# Substitutions in a minibinder against AlpA

The target is the putative DNA-binding transcriptional regulator AlpA from Mycobacteriales.

Target sequence: MDSELVGAPDLEKLTGTKASTWRYWAMLGTGPASFKLGRRRVWRKVEALAWIAAQEAATSTGGDAA

Starting binder sequence: SPLPMYAILVNANGEVDIRRITPPAKPLTVSATAEPDANGKVTVTITVDGKTRTLTADPGDRFVLLISPDGIVDIDEVDDDDEDYAIEEAEQ

Predicted structure:
Amino acid sequence: MDSELVGAPDLEKLTGTKASTWRYWAMLGTGPASFKLGRRRVWRKVEALAWIAAQEAATSTGGDAA
Amino acid sequence: SPLPMYAILVNANGEVDIRRITPPAKPLTVSATAEPDANGKVTVTITVDGKTRTLTADPGDRFVLLISPDGIVDIDEVDDDDEDYAIEEAEQ
């Protein structure tokens, strides 16, 4: 498995969605899988990107959600 | 609604500063205290509606605190270059 790890600020930089939102979804268990590495929450990048693609696919209506 | 969110800084004196980022939808009591120890660590006690949590930190550490409607608390360390959580000093 690709082991690249990203933090919430990295996800914001990649997507435009605020770091606080990524933490919020992690707290609810509704976002991409994450875990604590020391005192920081991290995501495996491939899992986050796959989750993003799934969200876009689930909500896309002729490109509205894209 | 967005979850209540607070920024927490353990300052150079081993004291804690706390700033509200996202206000709660209903009344919520949040406070933090700090107790430095002889090893240069700081025990931070965070109280949310009377329930306490502790963590061990160093001076200069920054955290974000999110609180669910059920009162579940997530505390996560953040960098000082994260603009959404950047504080130089807590409100005094």
């Amino acid at each position: 498995m690709d082991s690249e790890l990203v933090g919430a600020p990295d996800l914001e930089k990649l997507t435009g969605t605020k770091a606080s939102t990524w933490r919020y979804w992690a707290m609810l268990g509704t976002g991409p899988a994450s875990f604590k590495l020391g005192r920081r929450r991290v995501w495996r990048k491939v899992e986050a990107l796959a989750w993003i693609a799934a969200q876009e696919a689930a909500t896309s209506t002729g490109g509205d959600a894209a | 609604s967005p979850l209540p969110m607070y920024a927490i800084l353990v300052n150079a004196n081993g004291e804690v500063d706390i700033r509200r980022i996202t206000p709660p939808a209903k009344p919520l009591t949040v406070s933090a205290t700090a107790e430095p120890d002889a090893n240069g660590k700081v025990t931070v006690t965070i109280t949310v509606d009377g329930k306490t949590r502790t963590l061990t930190a160093d001076p200069g550490d920054r955290f974000v605190l999110l609180i669910s409607p059920d009162g579940i608390v997530d505390i996560d360390e953040v960098d000082d270059d994260d603009e959404d959580y950047a504080i130089e000093e807590a409100e005094q």

All structures and outcomes here are computed predictions, untested by experiment.

## Step 1: L to M at position 3, T to I at 22, V to L at 64

Problem. The starting binder has no reliable pose, so the contacts of loop residue L3 and strand residues T22 and V64 are unknown. Are these substitutions a good idea for binding?

Solution. Good idea: predicted affinity rises. M3 rests against target Y24, M27 and L28, L64 meets target R23, and I22 grazes target S20. Added nonpolar contact may help, though no substitution can be credited alone. This becomes the template, the design each step starts from until a better one replaces it.

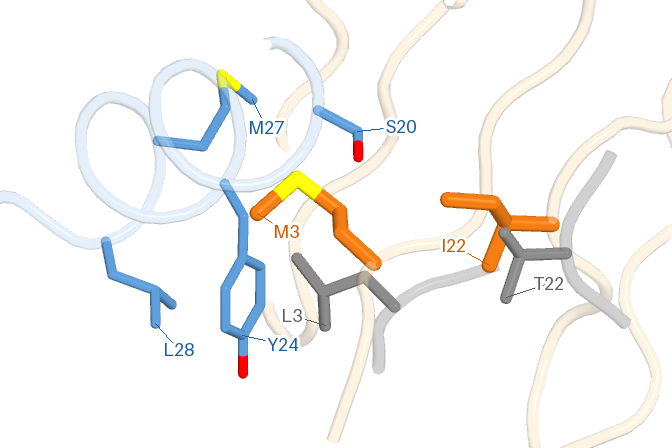
L to M at position 3 and T to I at 22, old side chains gray and new orange, with target S20, Y24, M27 and L28 in blue. Here and below, any dashes link polar atoms that lie close in one sampled model; only those that persist from model to model count as bonds in the text.

## Step 2: D to P at position 79

Problem. Loop residue D79 forms a salt bridge with target R40. Does proline improve the binder?

Solution. It appears not; predicted binding worsens sharply. No dependable pose remains, perhaps because proline removes the charge and constrains the loop.

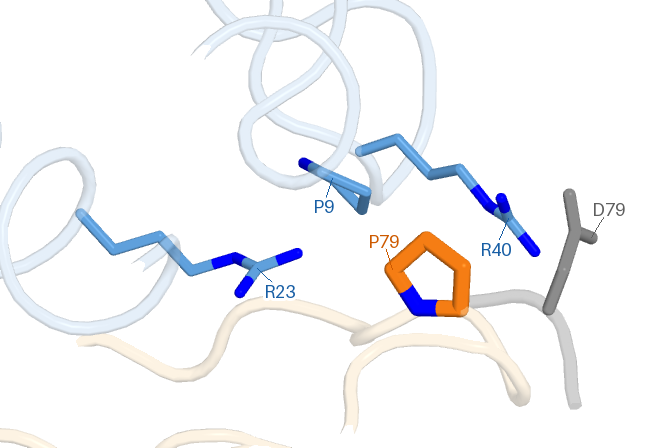
D to P at position 79, with target P9, R23 and R40.

## Step 3: A to G at position 57

Problem. A57, in strand 5, only brushes target R39. Would swapping in glycine improve our hit?

Solution. No, a predicted setback, with an uncertain pose. So slight a contact hardly explains this; glycine may loosen the strand.

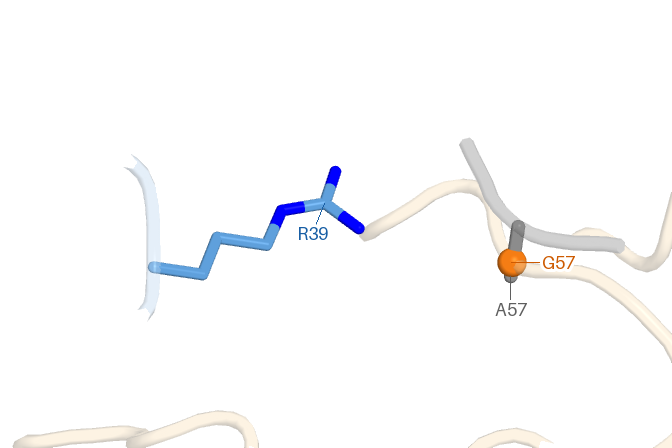
A to G at position 57, with target R39.

## Step 4: E to Y at position 77

Problem. E77, in strand 7, lies against target R39 and R40, holding R39 by a salt bridge and a backbone-to-backbone hydrogen bond. Does tyrosine leave the target bound more firmly?

Solution. No, less firmly in the prediction, and without a clear pose. A neutral ring probably cannot replace an acid beside two arginines.

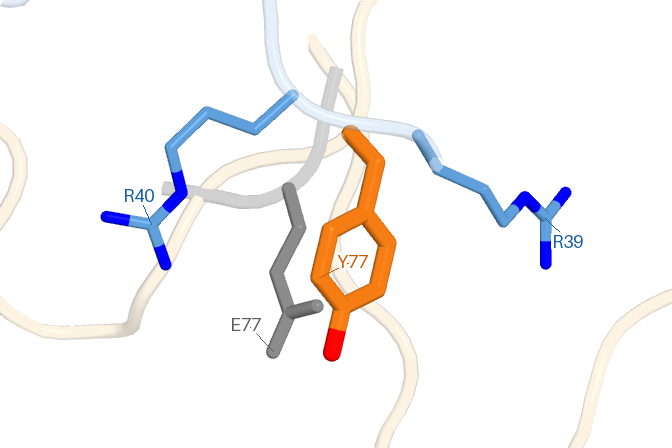
E to Y at position 77, with target R39 and R40.

## Step 5: S to G at position 1

Problem. The backbone of terminal S1 hydrogen-bonds to target Y24. Is glycine a good idea or a bad one?

Solution. Neither, really: predicted binding holds steady, and the template stays. G1 makes the same bond, which apparently needs no side chain.

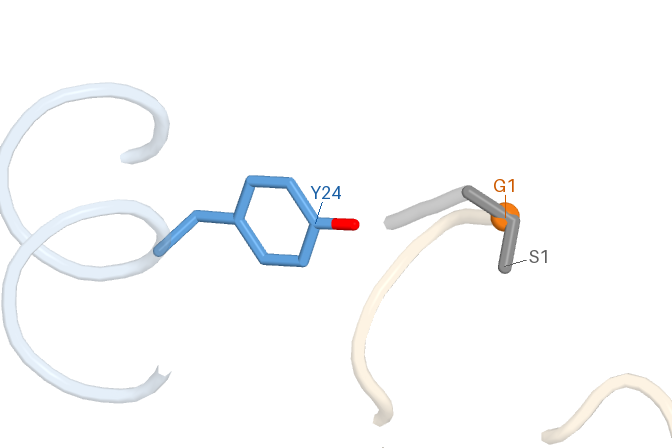
S to G at position 1, with target Y24.

## Step 6: D to W at position 74

Problem. D74, in strand 7, touches target M27 and forms salt bridges with target K36 and R41. Is the binder improved by tryptophan?

Solution. It appears not; modelled binding falls steeply and the pose becomes unreliable. Tryptophan cannot pair with either charge, and its bulk may add crowding.

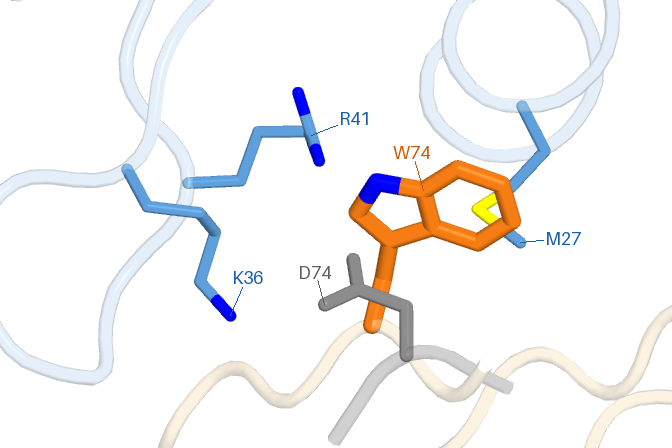
D to W at position 74, overlaid on the template's pose, with target M27, K36 and R41.

## Step 7: E to R at position 77

Problem. E77 pairs with target R39 and lies against target R40. Would an arginine variant make a better hit?

Solution. No, a large predicted setback, with no settled pose. The target's two arginines likely repel a third.

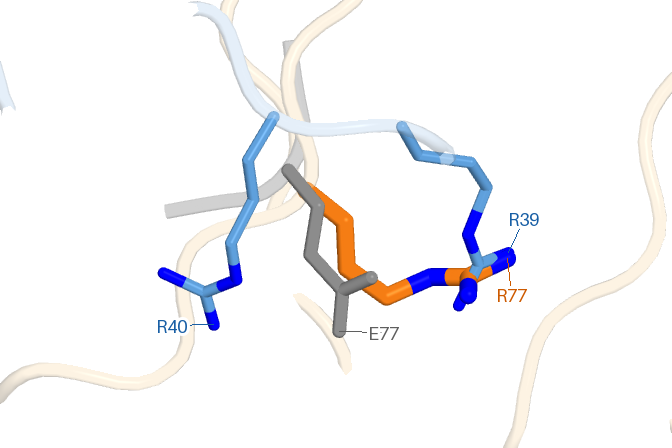
E to R at position 77, overlaid on the template's pose, with target R39 and R40.

## Step 8: D to Q at position 76

Problem. D76, in strand 7, forms a salt bridge with target K36. Does glutamine hold the target more firmly?

Solution. No, less firmly by prediction, and the binder's placement is uncertain. The amide is polar but neutral, suggesting that charge matters here.

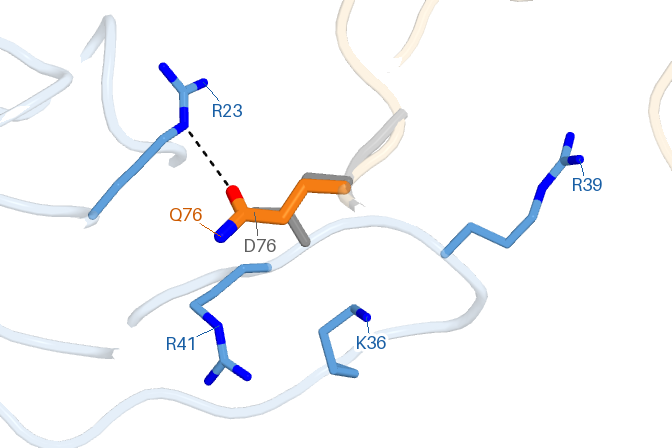
D to Q at position 76, with target R23, K36, R39 and R41.

## Step 9: D to S at position 74

Problem. D74 bridges target K36 and R41 beside M27. Serine: good idea or bad?

Solution. Bad idea; predicted binding drops greatly, leaving no trustworthy pose. Since small serine and bulky tryptophan both fare badly, lost charge is the likelier cause.

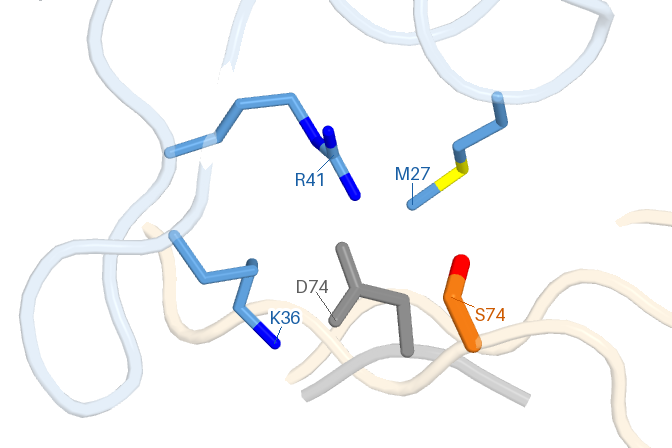
D to S at position 74, with target M27, K36 and R41.

## Step 10: P to V at position 2, E to R at 83, D to E at 84

Problem. In the binder's loops, P2 grazes target Y24 and E83 sits near the like-charged target E12. D84 contacts target A19 and S20, hydrogen-bonds to the S20 backbone and pairs with target R23. Do these substitutions improve the binder?

Solution. It appears not; predicted binding worsens and the pose is unresolved. Lengthening D84 may disrupt its contacts, but the three effects cannot be separated.

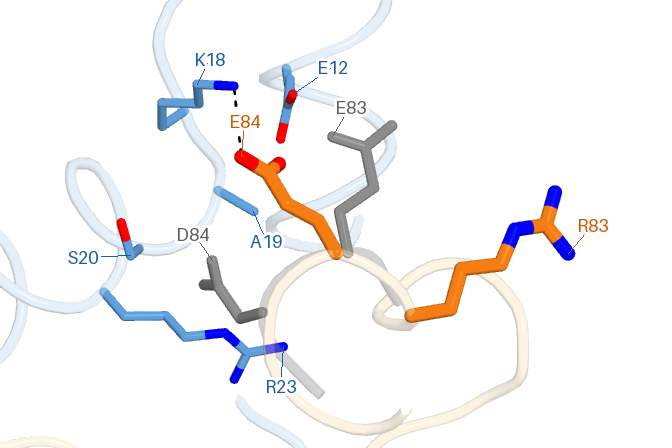
D to E at position 84 and E to R at 83, with target E12, A19, S20 and R23.

## Step 11: D to E at position 82

Problem. Loop residue D82 touches target P9 and pairs with target R23. Would swapping in glutamate improve our hit?

Solution. No, the predicted change is lateral, so D82 stays. E82 keeps both contacts, while D76 gains a salt bridge to target R23 and D84 loses one, possibly an even trade.

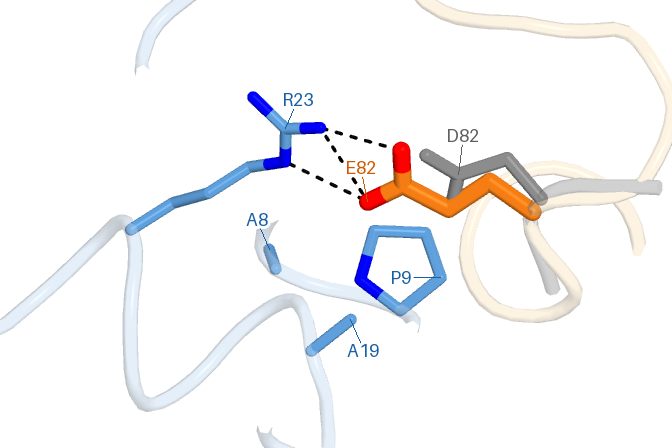
D to E at position 82, with target P9 and R23.

## Step 12: D to E at position 76

Problem. D76 pairs with target K36. Does the longer acid leave the target bound more firmly?

Solution. Yes, more firmly in the prediction, and this becomes the template. E76 lies against target R23 and R41, forming salt bridges with both, probably thanks to its extra reach. M3 also gains contact with target R23, and E83 with target P9.

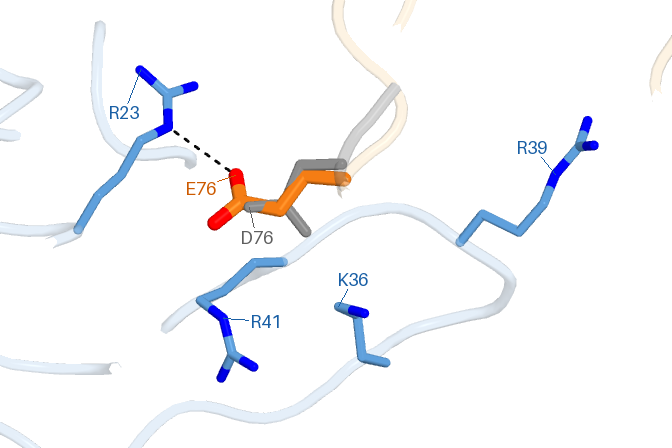
D to E at position 76, with target R23, K36 and R41.

## Step 13: L to F at position 66

Problem. L66, in strand 6, nestles against target R23 and M27. Is phenylalanine a good idea?

Solution. Bad idea; predicted binding drops. F66 keeps only M27. Binder M3, M5 and D82 lose contact with target R23, S20 and P9 respectively, although D74 and E76 gain packing against target K36, and D84 a hydrogen bond to target S20. The ring may shift how the binder sits.

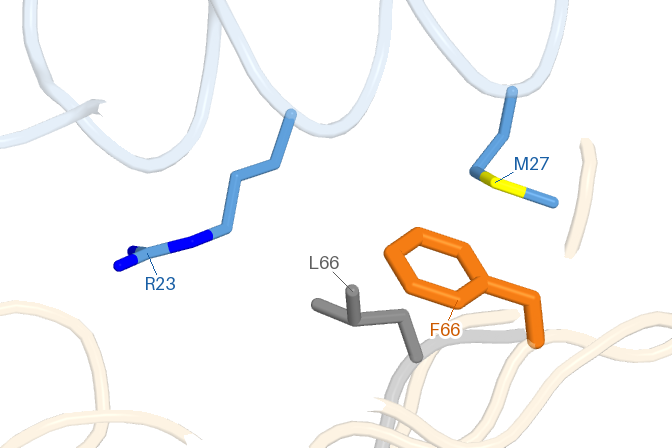
L to F at position 66, with target R23 and M27.

## Step 14: D to E at position 74, E to G at 76, D to Q at 79

Problem. D74 pairs with target K36 and R41, E76 with target R23 and R41, and D79 with target R40. Does changing all three improve the binder?

Solution. It appears not; computed binding is far worse, with no credible pose. Removing two acids is a plausible cause, though no substitution is isolated.

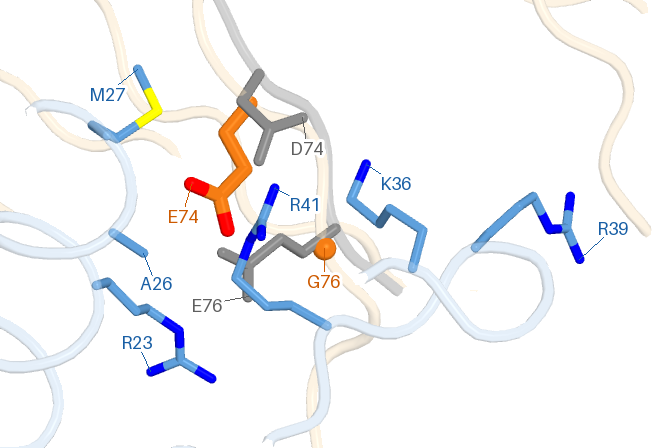
E to G at position 76 and D to E at 74, overlaid on the template's pose, with target R23, K36 and R41.

## Step 15: E to L at position 76

Problem. E76 both touches and pairs with target R23 and R41. Would leucine give a better hit?

Solution. No, a major predicted setback. L76 touches target R23, K36 and R41 but makes no salt bridges, and D82 loses contact with target P9. Packing apparently cannot replace charge here.

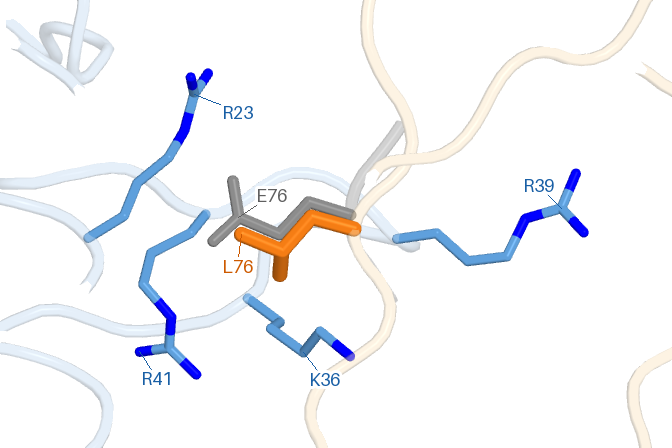
E to L at position 76, with target R23, K36 and R41.

## Step 16: E to R at position 77, alongside E76

Problem. E77 still pairs with target R39 and touches target R40. With E76 now adjacent, does arginine hold the target more firmly?

Solution. No, far less firmly by prediction, again without a reliable pose. The neighbouring glutamate seemingly cannot offset the repulsion.

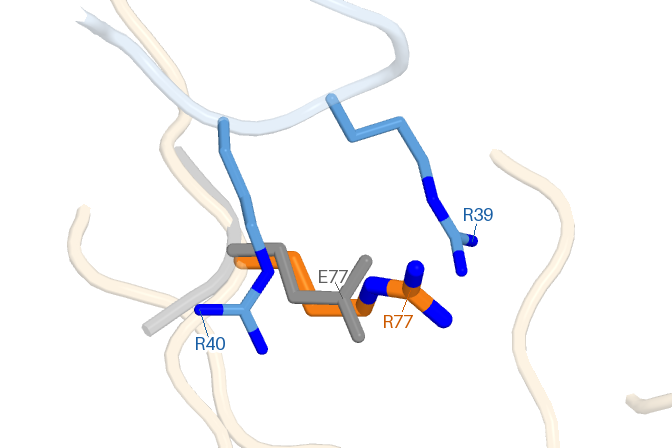
E to R at position 77, overlaid on the template's pose, with target R39 and R40.

## Step 17: E to D at position 77

Problem. E77 holds target R39 through backbone and side chain, and touches target R40. Is a shorter acid a good idea?

Solution. Bad idea; predicted binding drops sharply. D77 keeps the R39 contacts but misses R40. Binder D61 loses its salt bridge to target R39, F63 its packing there, and E83 its contact with target P9. Length appears to matter alongside charge.

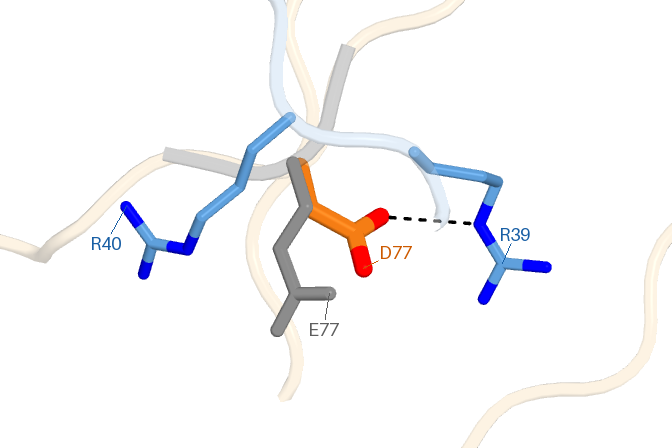
E to D at position 77, with target R39 and R40.

## Step 18: F to Y at position 63, E to L at 77, D to P at 82

Problem. F63, in strand 6, leans on target R39, E77 engages target R39 and R40, and D82 meets target P9 and R23. Is the binder improved by these substitutions?

Solution. It appears not; predicted binding worsens greatly and no clear pose emerges. Losing E77 is a likely contributor, given earlier steps, but the others may share the blame.

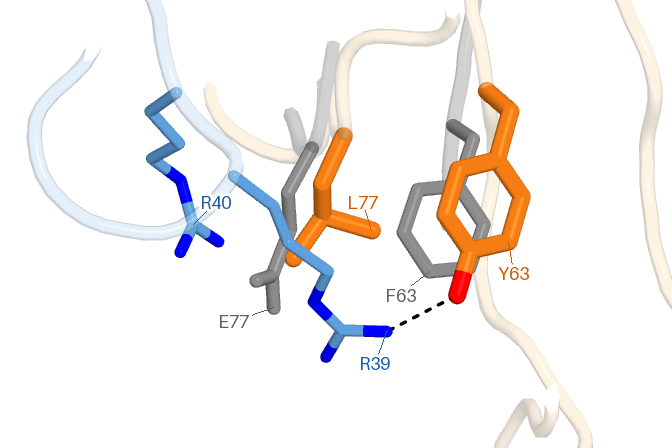
E to L at position 77 and F to Y at 63, with target R39 and R40.

## Step 19: E to P at position 83

Problem. Loop residue E83 touches target P9 and E12, close to the latter's negative charge. Would swapping in proline improve our hit?

Solution. Yes, a predicted improvement, and it is kept. P83 retains both contacts, and I72 gains one with target M27, although E76 loses its packing and salt bridge with target R41. Proline probably relieves the repulsion and may steady the loop.

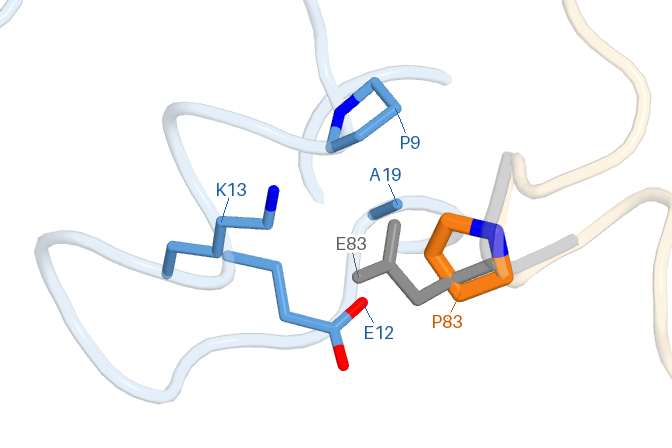
E to P at position 83, with target P9 and E12.

## The final design and what AlpA wants

The best design combines steps 1, 12 and 19. It has a confidently modelled interface and is predicted to bind far better than the start.

Final sequence: SPMPMYAILVNANGEVDIRRIIPPAKPLTVSATAEPDANGKVTVTITVDGKTRTLTADPGDRFLLLISPDGIVDIEEVDDDDPDYAIEEAEQ

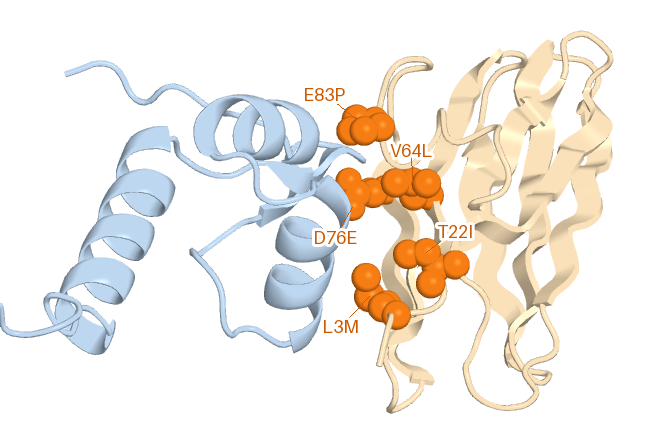
The final complex, target pale blue and binder pale orange, with side chains that differ from the start as orange spheres.

The predictions favor acids along strand 7 and the following loop, facing the target's basic residues: D74 for target K36 and R41, E77 for R39 and R40, D79 for R40, and E76, D82 and D84 for R23. Glutamate is preferred over aspartate at 76 and 77, while either serves at 82.

Nonpolar binder residues M3, L64, L66 and I72 cover the target helix around R23 and M27, and F63 meets target R39. Near the acidic target E12, proline is favored over glutamate at 83.

The predictions discourage removing the charge at 74, 76 or 77, reversing it at 77, and placing proline at 79, phenylalanine at 66 or glycine at 57.